# Mutating a minibinder against a putative lumazine-binding protein

The target is a putative lumazine-binding protein from Endozoicomonadaceae.

Target sequence: MSELASIEQLTTDYFRSLHEGDLETIRRLYHPACMLMCGDGRDINTMTMAQYLEVVSERVPPKEAGQPLFGSVVSIDLAGSETAMVKVNSAVQPRFFEDYLTLAKEAGAWKIVAKVYRVISS

Starting binder sequence: SDEEIRRHPRRFIREARSIAKKARDIAESGEFTEDAVRQVVLRARNLLRNIRSFMESYGLDEGELAALLLEALR

This is the structural model for those sequences.
Amino acid sequence: MSELASIEQLTTDYFRSLHEGDLETIRRLYHPACMLMCGDGRDINTMTMAQYLEVVSERVPPKEAGQPLFGSVVSIDLAGSETAMVKVNSAVQPRFFEDYLTLAKEAGAWKIVAKVYRVISS
Amino acid sequence: SDEEIRRHPRRFIREARSIAKKARDIAESGEFTEDAVRQVVLRARNLLRNIRSFMESYGLDEGELAALLLEALR
Repeated sequence: MSELASIEQLTTDYFRSLHEGDLETIRRLYHPACMLMCGDGRDINTMTMAQYLEVVSERVPPKEAGQPLFGSVVSIDLAGSETAMVKVNSAVQPRFFEDYLTLAKEAGAWKIVAKVYRVISS
Repeated sequence: SDEEIRRHPRRFIREARSIAKKARDIAESGEFTEDAVRQVVLRARNLLRNIRSFMESYGLDEGELAALLLEALR
């Protein structure tokens, strides 16, 4: 499987895990040291993986809430075979997101090592 | 709500326009690399999946979807 095809599969799993609130998939896709950061032009809000997993565990999954699955890959930028940046759009109603996912390979598996995102105003 | 159901068709239109622009850029440049074509195909597949999920979530048929898309184009 090419690196591009592997990353495409990661994004499919990413959108599904968000939609389903699938903590096991999230733990598999994200590196434990991953930080999530959201900037709104005034502050940068941060979450560790432990904090993110808690947020997901405490909410009703979008699928159970009857929300449509929404996810689009905007671009995949490979730097060699072991580093990449992926821009995606995702949604958890009522919010839409633009996400930059920084990826690195660990023992042959692509991992999300940073997620920097913004909430799209309507 | 009526406001929530209308937000997704707007996003579908934006994505469709973006895909079309990318495809046109590839055609005009003449650079038909496997990576460039695969990414356009991926984006198109994602858009179709999003549309199907939207129709299922709101119980829409194709005519109702078309009406919402026409509204978003205005």

Every structure and every effect on binding described here is a computational prediction, and none is a measurement.

## Variant 1: E4I and D35E

Compared with the starting design, does the E4I, D35E variant have improved predicted binding?

Result: Yes, predicted binding improves. On the binder's first helix, I4 gives up glutamate's hydrogen bond to target Q93 but lies against both Q93 and P94, and a nonpolar side chain may suit that proline ring. On the second helix, E35 touches target L4 as D35 did. Either mutation could be responsible, and both carry forward into the incumbent, the best design so far.

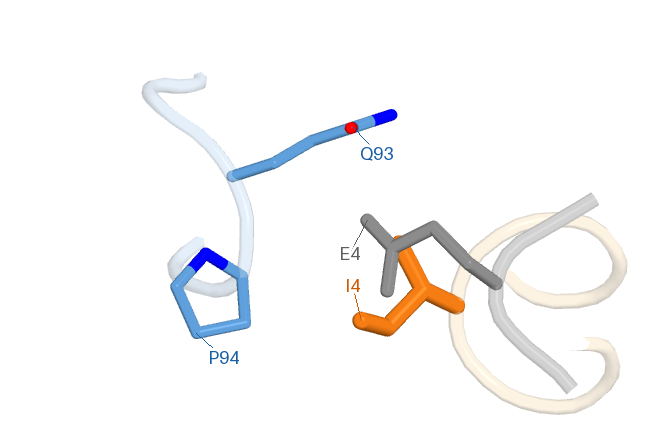
E4I beside target Q93 and P94, with the old side chain gray, the new one orange and target residues blue. The close-ups each come from a single predicted structure, whose polar contacts are dashed; only those that persist from model to model count as bonds in the text.

## Variant 2: R49L and S57D

If built, would the R49L, S57D variant be expected to beat the incumbent?

Result: Probably not; it is predicted to fall far short. In the incumbent, R49 rests on target L69 and hydrogen-bonds to the G71 backbone, while binder S57 sits against target P68. Leucine cannot make that bond, and aspartate brings a charge beside the proline. The variant cannot be placed reliably on the target, so either explanation is conjecture.

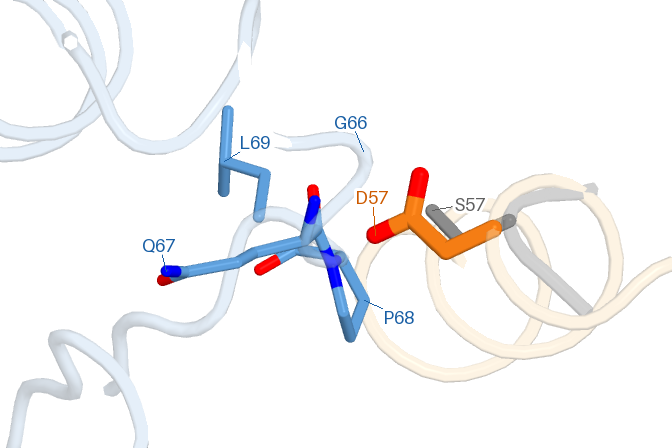
S57D superimposed on the earlier design's pose, near target G66, Q67, P68 and L69.

## Variant 3: E15R, L42K and Y58F

Would ordering E15R, L42K and Y58F together give a better predicted binder?

Result: No, a far worse one by prediction. Beforehand, binder E15 grazes target S72, binder L42 meets target E8 and V73, and binder Y58 touches target P68 and hydrogen-bonds to Q93. The mutations introduce positive charges and remove the tyrosine hydroxyl. No dependable complex emerges to show which change matters.

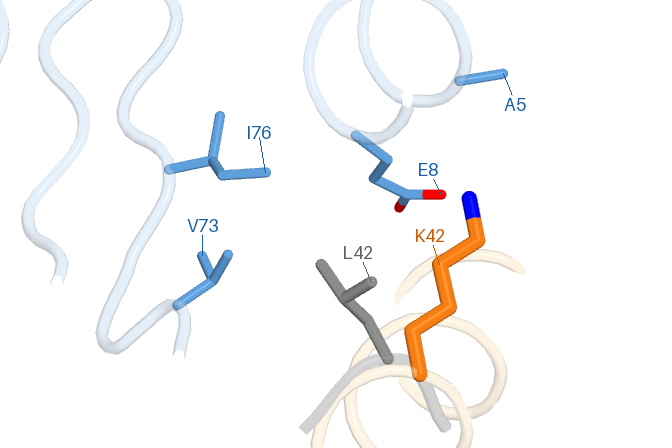
L42K overlaid on the earlier design's pose, with target A5, E8, V73 and I76.

## Variant 4: E15D

Is the E15D variant predicted to bind worse than the incumbent?

Result: No, it is predicted to bind better. On the first helix, glutamate only brushes target S72, whereas aspartate hydrogen-bonds to it. The charge is unchanged, so the shorter side chain probably positions its carboxylate better. Binder N46 also gains a bond to the target's V73 backbone, and binder R11 trades a bond to target N89 for contact with I120. E15D is kept.

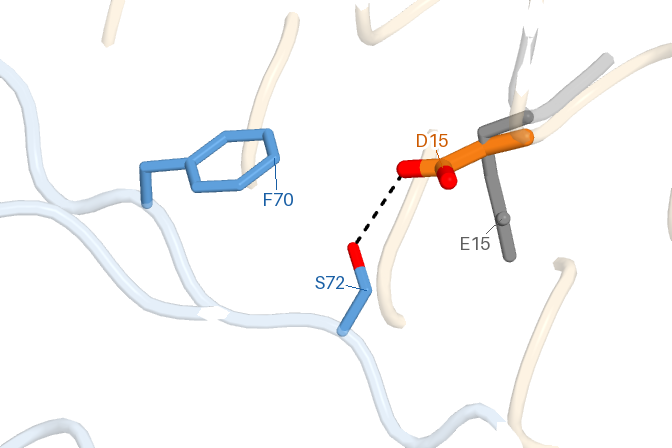
E15D with target F70 and S72.

## Variant 5: R11L

True or false: R11L would cost the binder some predicted binding.

Result: False; predicted binding is about the same. Leucine keeps this first-helix position against target F70 and F96, though it loses I120, and binder R7 loses its bonds to the target backbone. Arginine's hydrocarbon stretch may be what those aromatic rings need, and leucine can supply something similar. The incumbent stays.

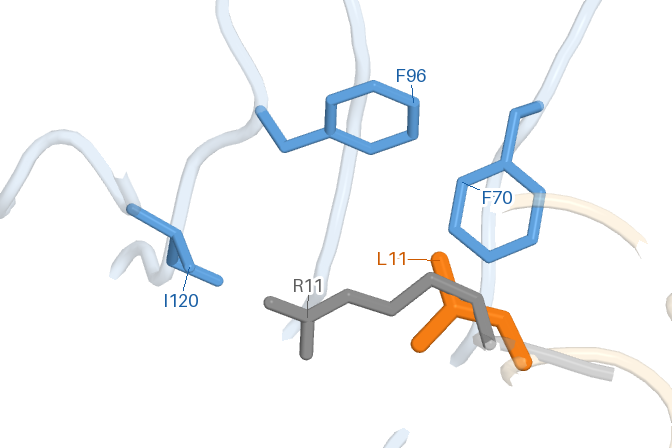
R11L with target F70, F96 and I120.

## Variant 6: R11A, E34H and S53L

Does combining R11A, E34H and S53L help or hurt predicted binding?

Result: It hurts the prediction badly, leaving the binder's placement uncertain. Alanine is probably too short to cover target F70, F96 and I120 as R11 does. Leucine cannot reproduce S53's hydrogen bond to the target's L69 backbone, while binder E34 has only a glancing contact with target S2 to lose. The effects cannot be separated, and none of the mutations is kept.

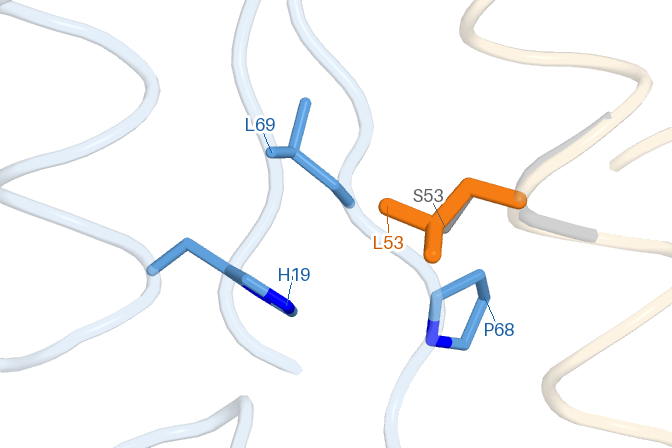
S53L superimposed on the earlier design's pose, near target H19, P68 and L69.

## Variant 7: R38S and R49E

Compared with the incumbent, does the R38S, R49E variant have improved predicted binding?

Result: No, predicted binding is on a par. Binder R38 loses its salt bridge to target E8 and its packing against L4 and A5. Binder position 49 loses its bond to the target's G71 backbone and now just skims L69. Both arginines therefore seem dispensable, although their contacts would not suggest it. The incumbent stands.

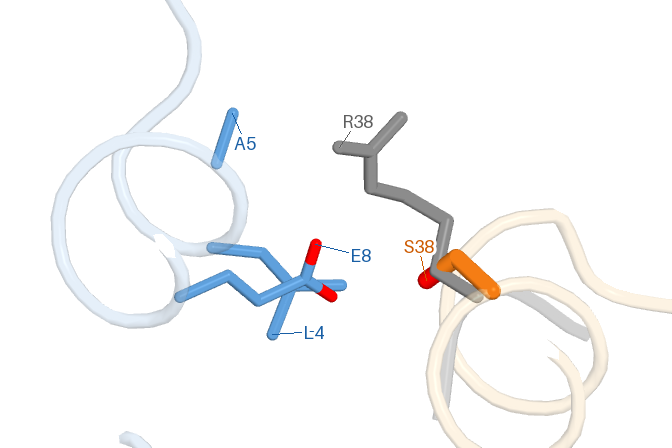
R38S with target L4, A5 and E8.

## Variant 8: R11V

If built, would the R11V variant be expected to outdo the incumbent?

Result: Probably not; its computed binding is far worse. Valine reaches target F70 but neither F96 nor I120. Nearby, binder F12 leaves target F70, and binder R7 and H8 lose hydrogen bonds to target P94 and Q93, respectively. Since leucine is tolerated, being nonpolar is apparently not enough. Valine is shorter and branches next to the backbone, which may also unsettle the helix.

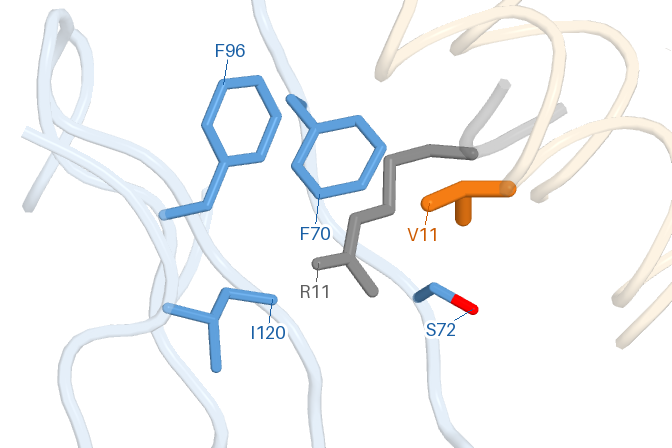
R11V with target F70, S72, F96 and I120.

## Variant 9: E34R and R43E

Would ordering E34R with R43E give a better binder, going by the prediction?

Result: No, a much worse predicted binder, with no trustworthy bound arrangement. In the incumbent, E34 hardly reaches target S2, while R43 hydrogen-bonds to the target's V74 backbone. A charged glutamate cannot donate that bond. This is a plausible cause, but neither charge reversal is tested alone.

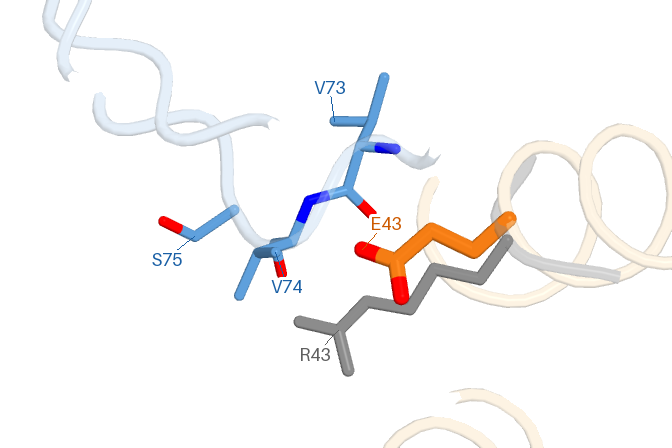
R43E overlaid on the earlier design's pose, with target V73, V74 and S75.

## Variant 10: R7Q

Is the R7Q variant worse than the incumbent in modelled binding?

Result: No, it is modelled as roughly equivalent. Glutamine stays against target F96 but gives up contact with S122 and hydrogen bonds to the P94 and I120 backbones. Those bonds may add little because water can satisfy the same groups. The binder keeps R7.

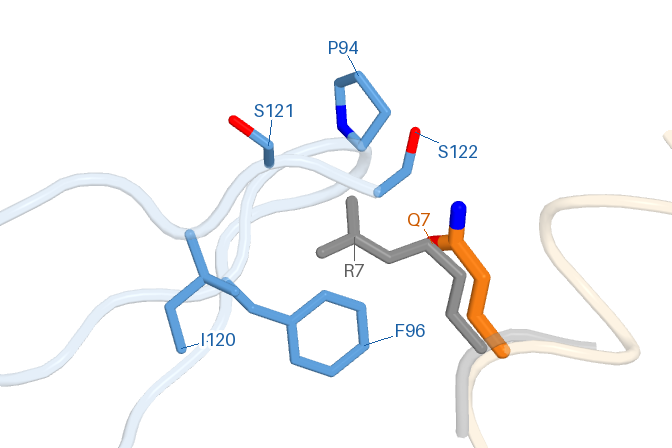
R7Q with target P94, F96, I120, S121 and S122.

## Variant 11: H8Y, S18R and N46Q

True or false: H8Y, S18R and N46Q together would cost some predicted binding.

Result: False; the design gains predicted binding. Binder Y8 keeps histidine's contacts with target P68, F70 and F96 and its hydrogen bond to Q93, and the larger ring may fill this patch better. Binder R18 lies against target V74 and bonds to N89, where serine had no lasting contact. Binder Q46 keeps the bond to the target's V73 backbone but leaves S72.

Among other shifts, binder R43 gains a salt bridge to target E8, and binder E35 a hydrogen bond to target S2. No single mutation can take the credit, and all three enter the incumbent.

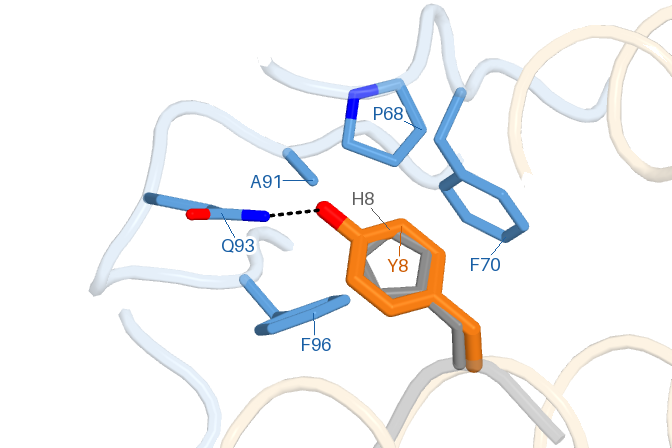
H8Y with target P68, F70, A91, Q93 and F96.

## Variant 12: S57A

Does S57A help or hurt predicted binding?

Result: It hurts predicted binding severely, and the binder no longer docks convincingly. On the incumbent's second helix, S57 touches target P68 and hydrogen-bonds to the backbones of G66 and Q67. Alanine lacks only the hydroxyl, which suggests that this small polar group anchors the helix to the target loop.

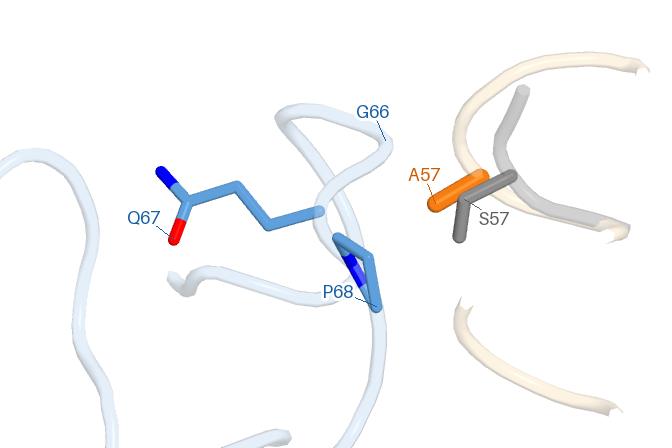
S57A superimposed on the earlier design's pose, near target G66, Q67 and P68.

## Variant 13: R11L

Now that the incumbent has changed, does R11L improve predicted binding?

Result: No, predicted binding is again on a par. Leucine holds target F70 and F96 but cannot make arginine's bond to the S122 backbone, and binder R43 loses its salt bridge to target E8. Covering both rings again appears to be the main job of position 11. The mutation is not kept.

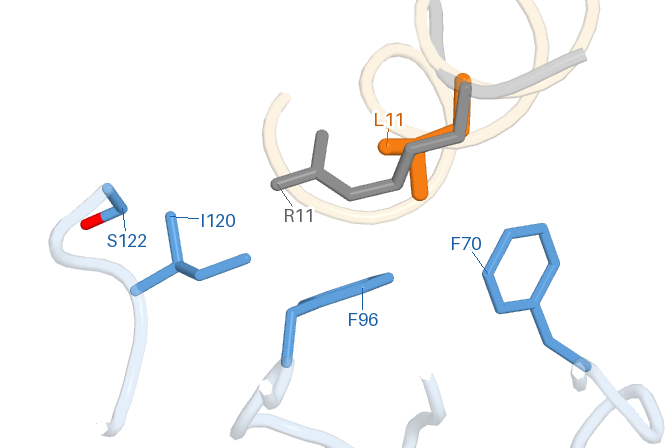
R11L with target F70, F96, I120 and S122.

## Variant 14: L42S and A66L

If built, would the L42S, A66L variant be expected to beat the incumbent?

Result: Probably not; they are predicted to be about even. Binder S42 hydrogen-bonds to target E8 where leucine leaned against it, so one kind of contact may offset the other. Position 66, on the binder's third helix, makes no consistent contact with the target before or after. Neither mutation carries forward.

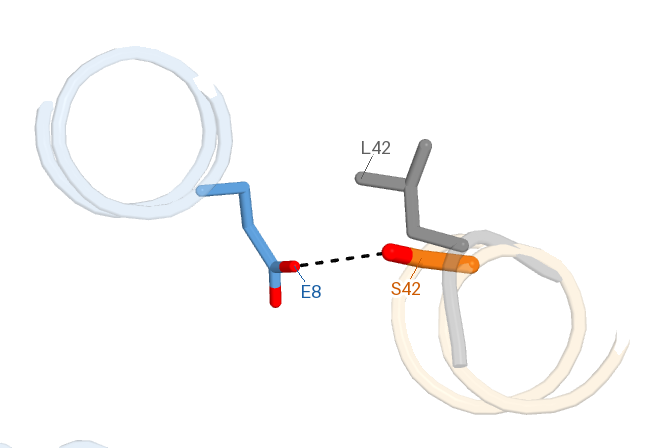
L42S with target E8.

## Variant 15: F32P, L42S and S57A

Would ordering F32P, L42S and S57A together give a better predicted binder?

Result: No, the predicted binder is far worse, and its position on the target is unresolved. S57A removes the hydroxyl that bonds to target G66 and Q67 and is very damaging alone, so it could account for this. L42S is tolerated in variant 14. F32P lies in a binder loop without steady target contact, and its own effect is unknown.

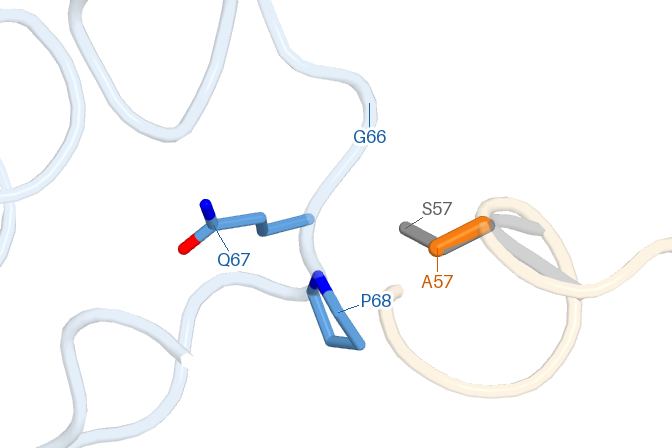
S57A in this variant, overlaid on the earlier design's pose with target G66, Q67 and P68.

## Variant 16: Q46H

Is the Q46H variant predicted to bind worse than the incumbent?

Result: No, the two are about equivalent by prediction. Histidine exchanges glutamine's bond to the target's V73 backbone for packing against target T12 and F15. Binder R43 meanwhile swaps its salt bridge with target E8 for a bond to the V74 backbone. Gains and losses may cancel, and Q46 stays.

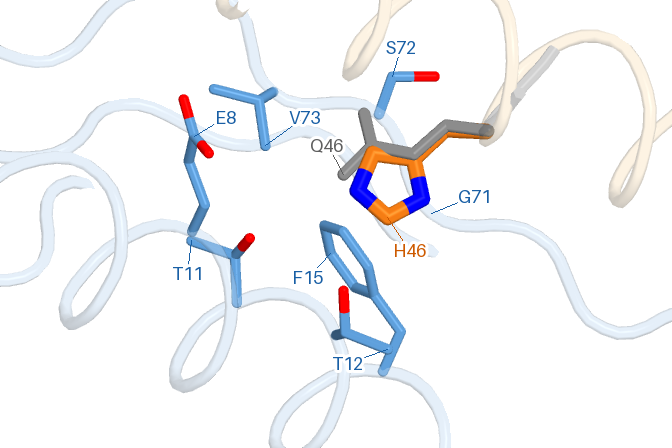
Q46H among target residues including T12, F15 and V73.

## Variant 17: R7Q and R11L

True or false: pairing R7Q with R11L would cost some predicted binding.

Result: False; predicted binding is essentially retained. Hydrogen bonds to the target's I120 and S122 backbones disappear, but binder Q7 still touches target F96, and binder L11 covers target F70 and F96. Packing seems to matter more here than either positive charge. The incumbent is unchanged.

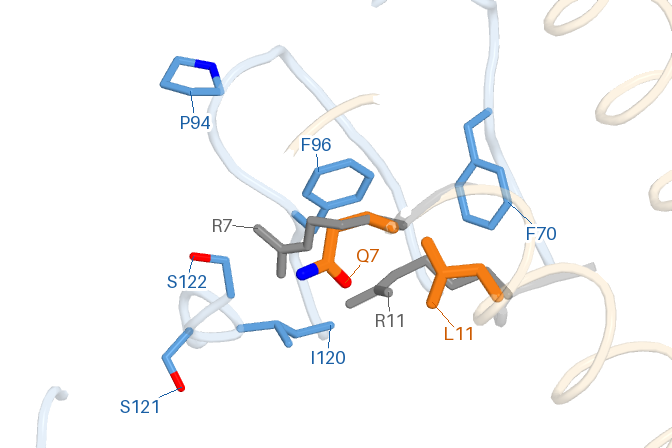
R7Q and R11L with target F70, P94, F96, I120, S121 and S122.

## The final design

The best design is variant 11, carrying E4I, H8Y, E15D, S18R, D35E and N46Q. Its predicted binding is far better than the starting design's, and its interface is modelled with confidence.

Final sequence: SDEIIRRYPRRFIRDARRIAKKARDIAESGEFTEEAVRQVVLRARQLLRNIRSFMESYGLDEGELAALLLEALR

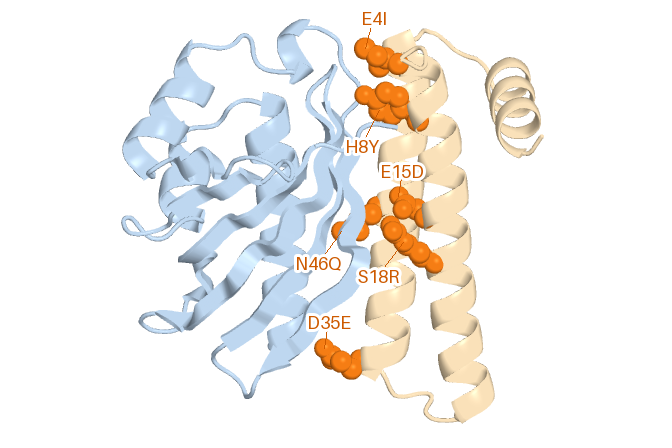
The final complex, with the target pale blue, the binder pale orange and side chains that differ from the start as orange spheres.

## What this target wants from a binder

The predictions favor a first helix that covers the target's nonpolar patch of P68, F70 and F96, using binder Y8, F12 and a side chain with enough reach at position 11, either arginine or leucine. They also favor a short carboxylate, binder D15, bonded to target S72. Binder I4, Y8, R18, E35 and Q46 belong to favored combinations, though their individual contributions are unknown.

On the second helix, the clearest predicted need is the hydroxyl of binder S57, directed at the target's G66 and Q67 backbones. Binder N50 and S53 also bond to the target backbone, at G71 and L69, but neither is tested alone. Binder positions 7, 38, 42, 46 and 49 each accept at least one polar replacement.

The predictions argue most directly against valine at binder position 11 and alanine at 57. R49L, S57D, E15R, L42K, Y58F, R11A, E34H, S53L, E34R, R43E and F32P also call for caution, although they appear only in combinations that fare poorly.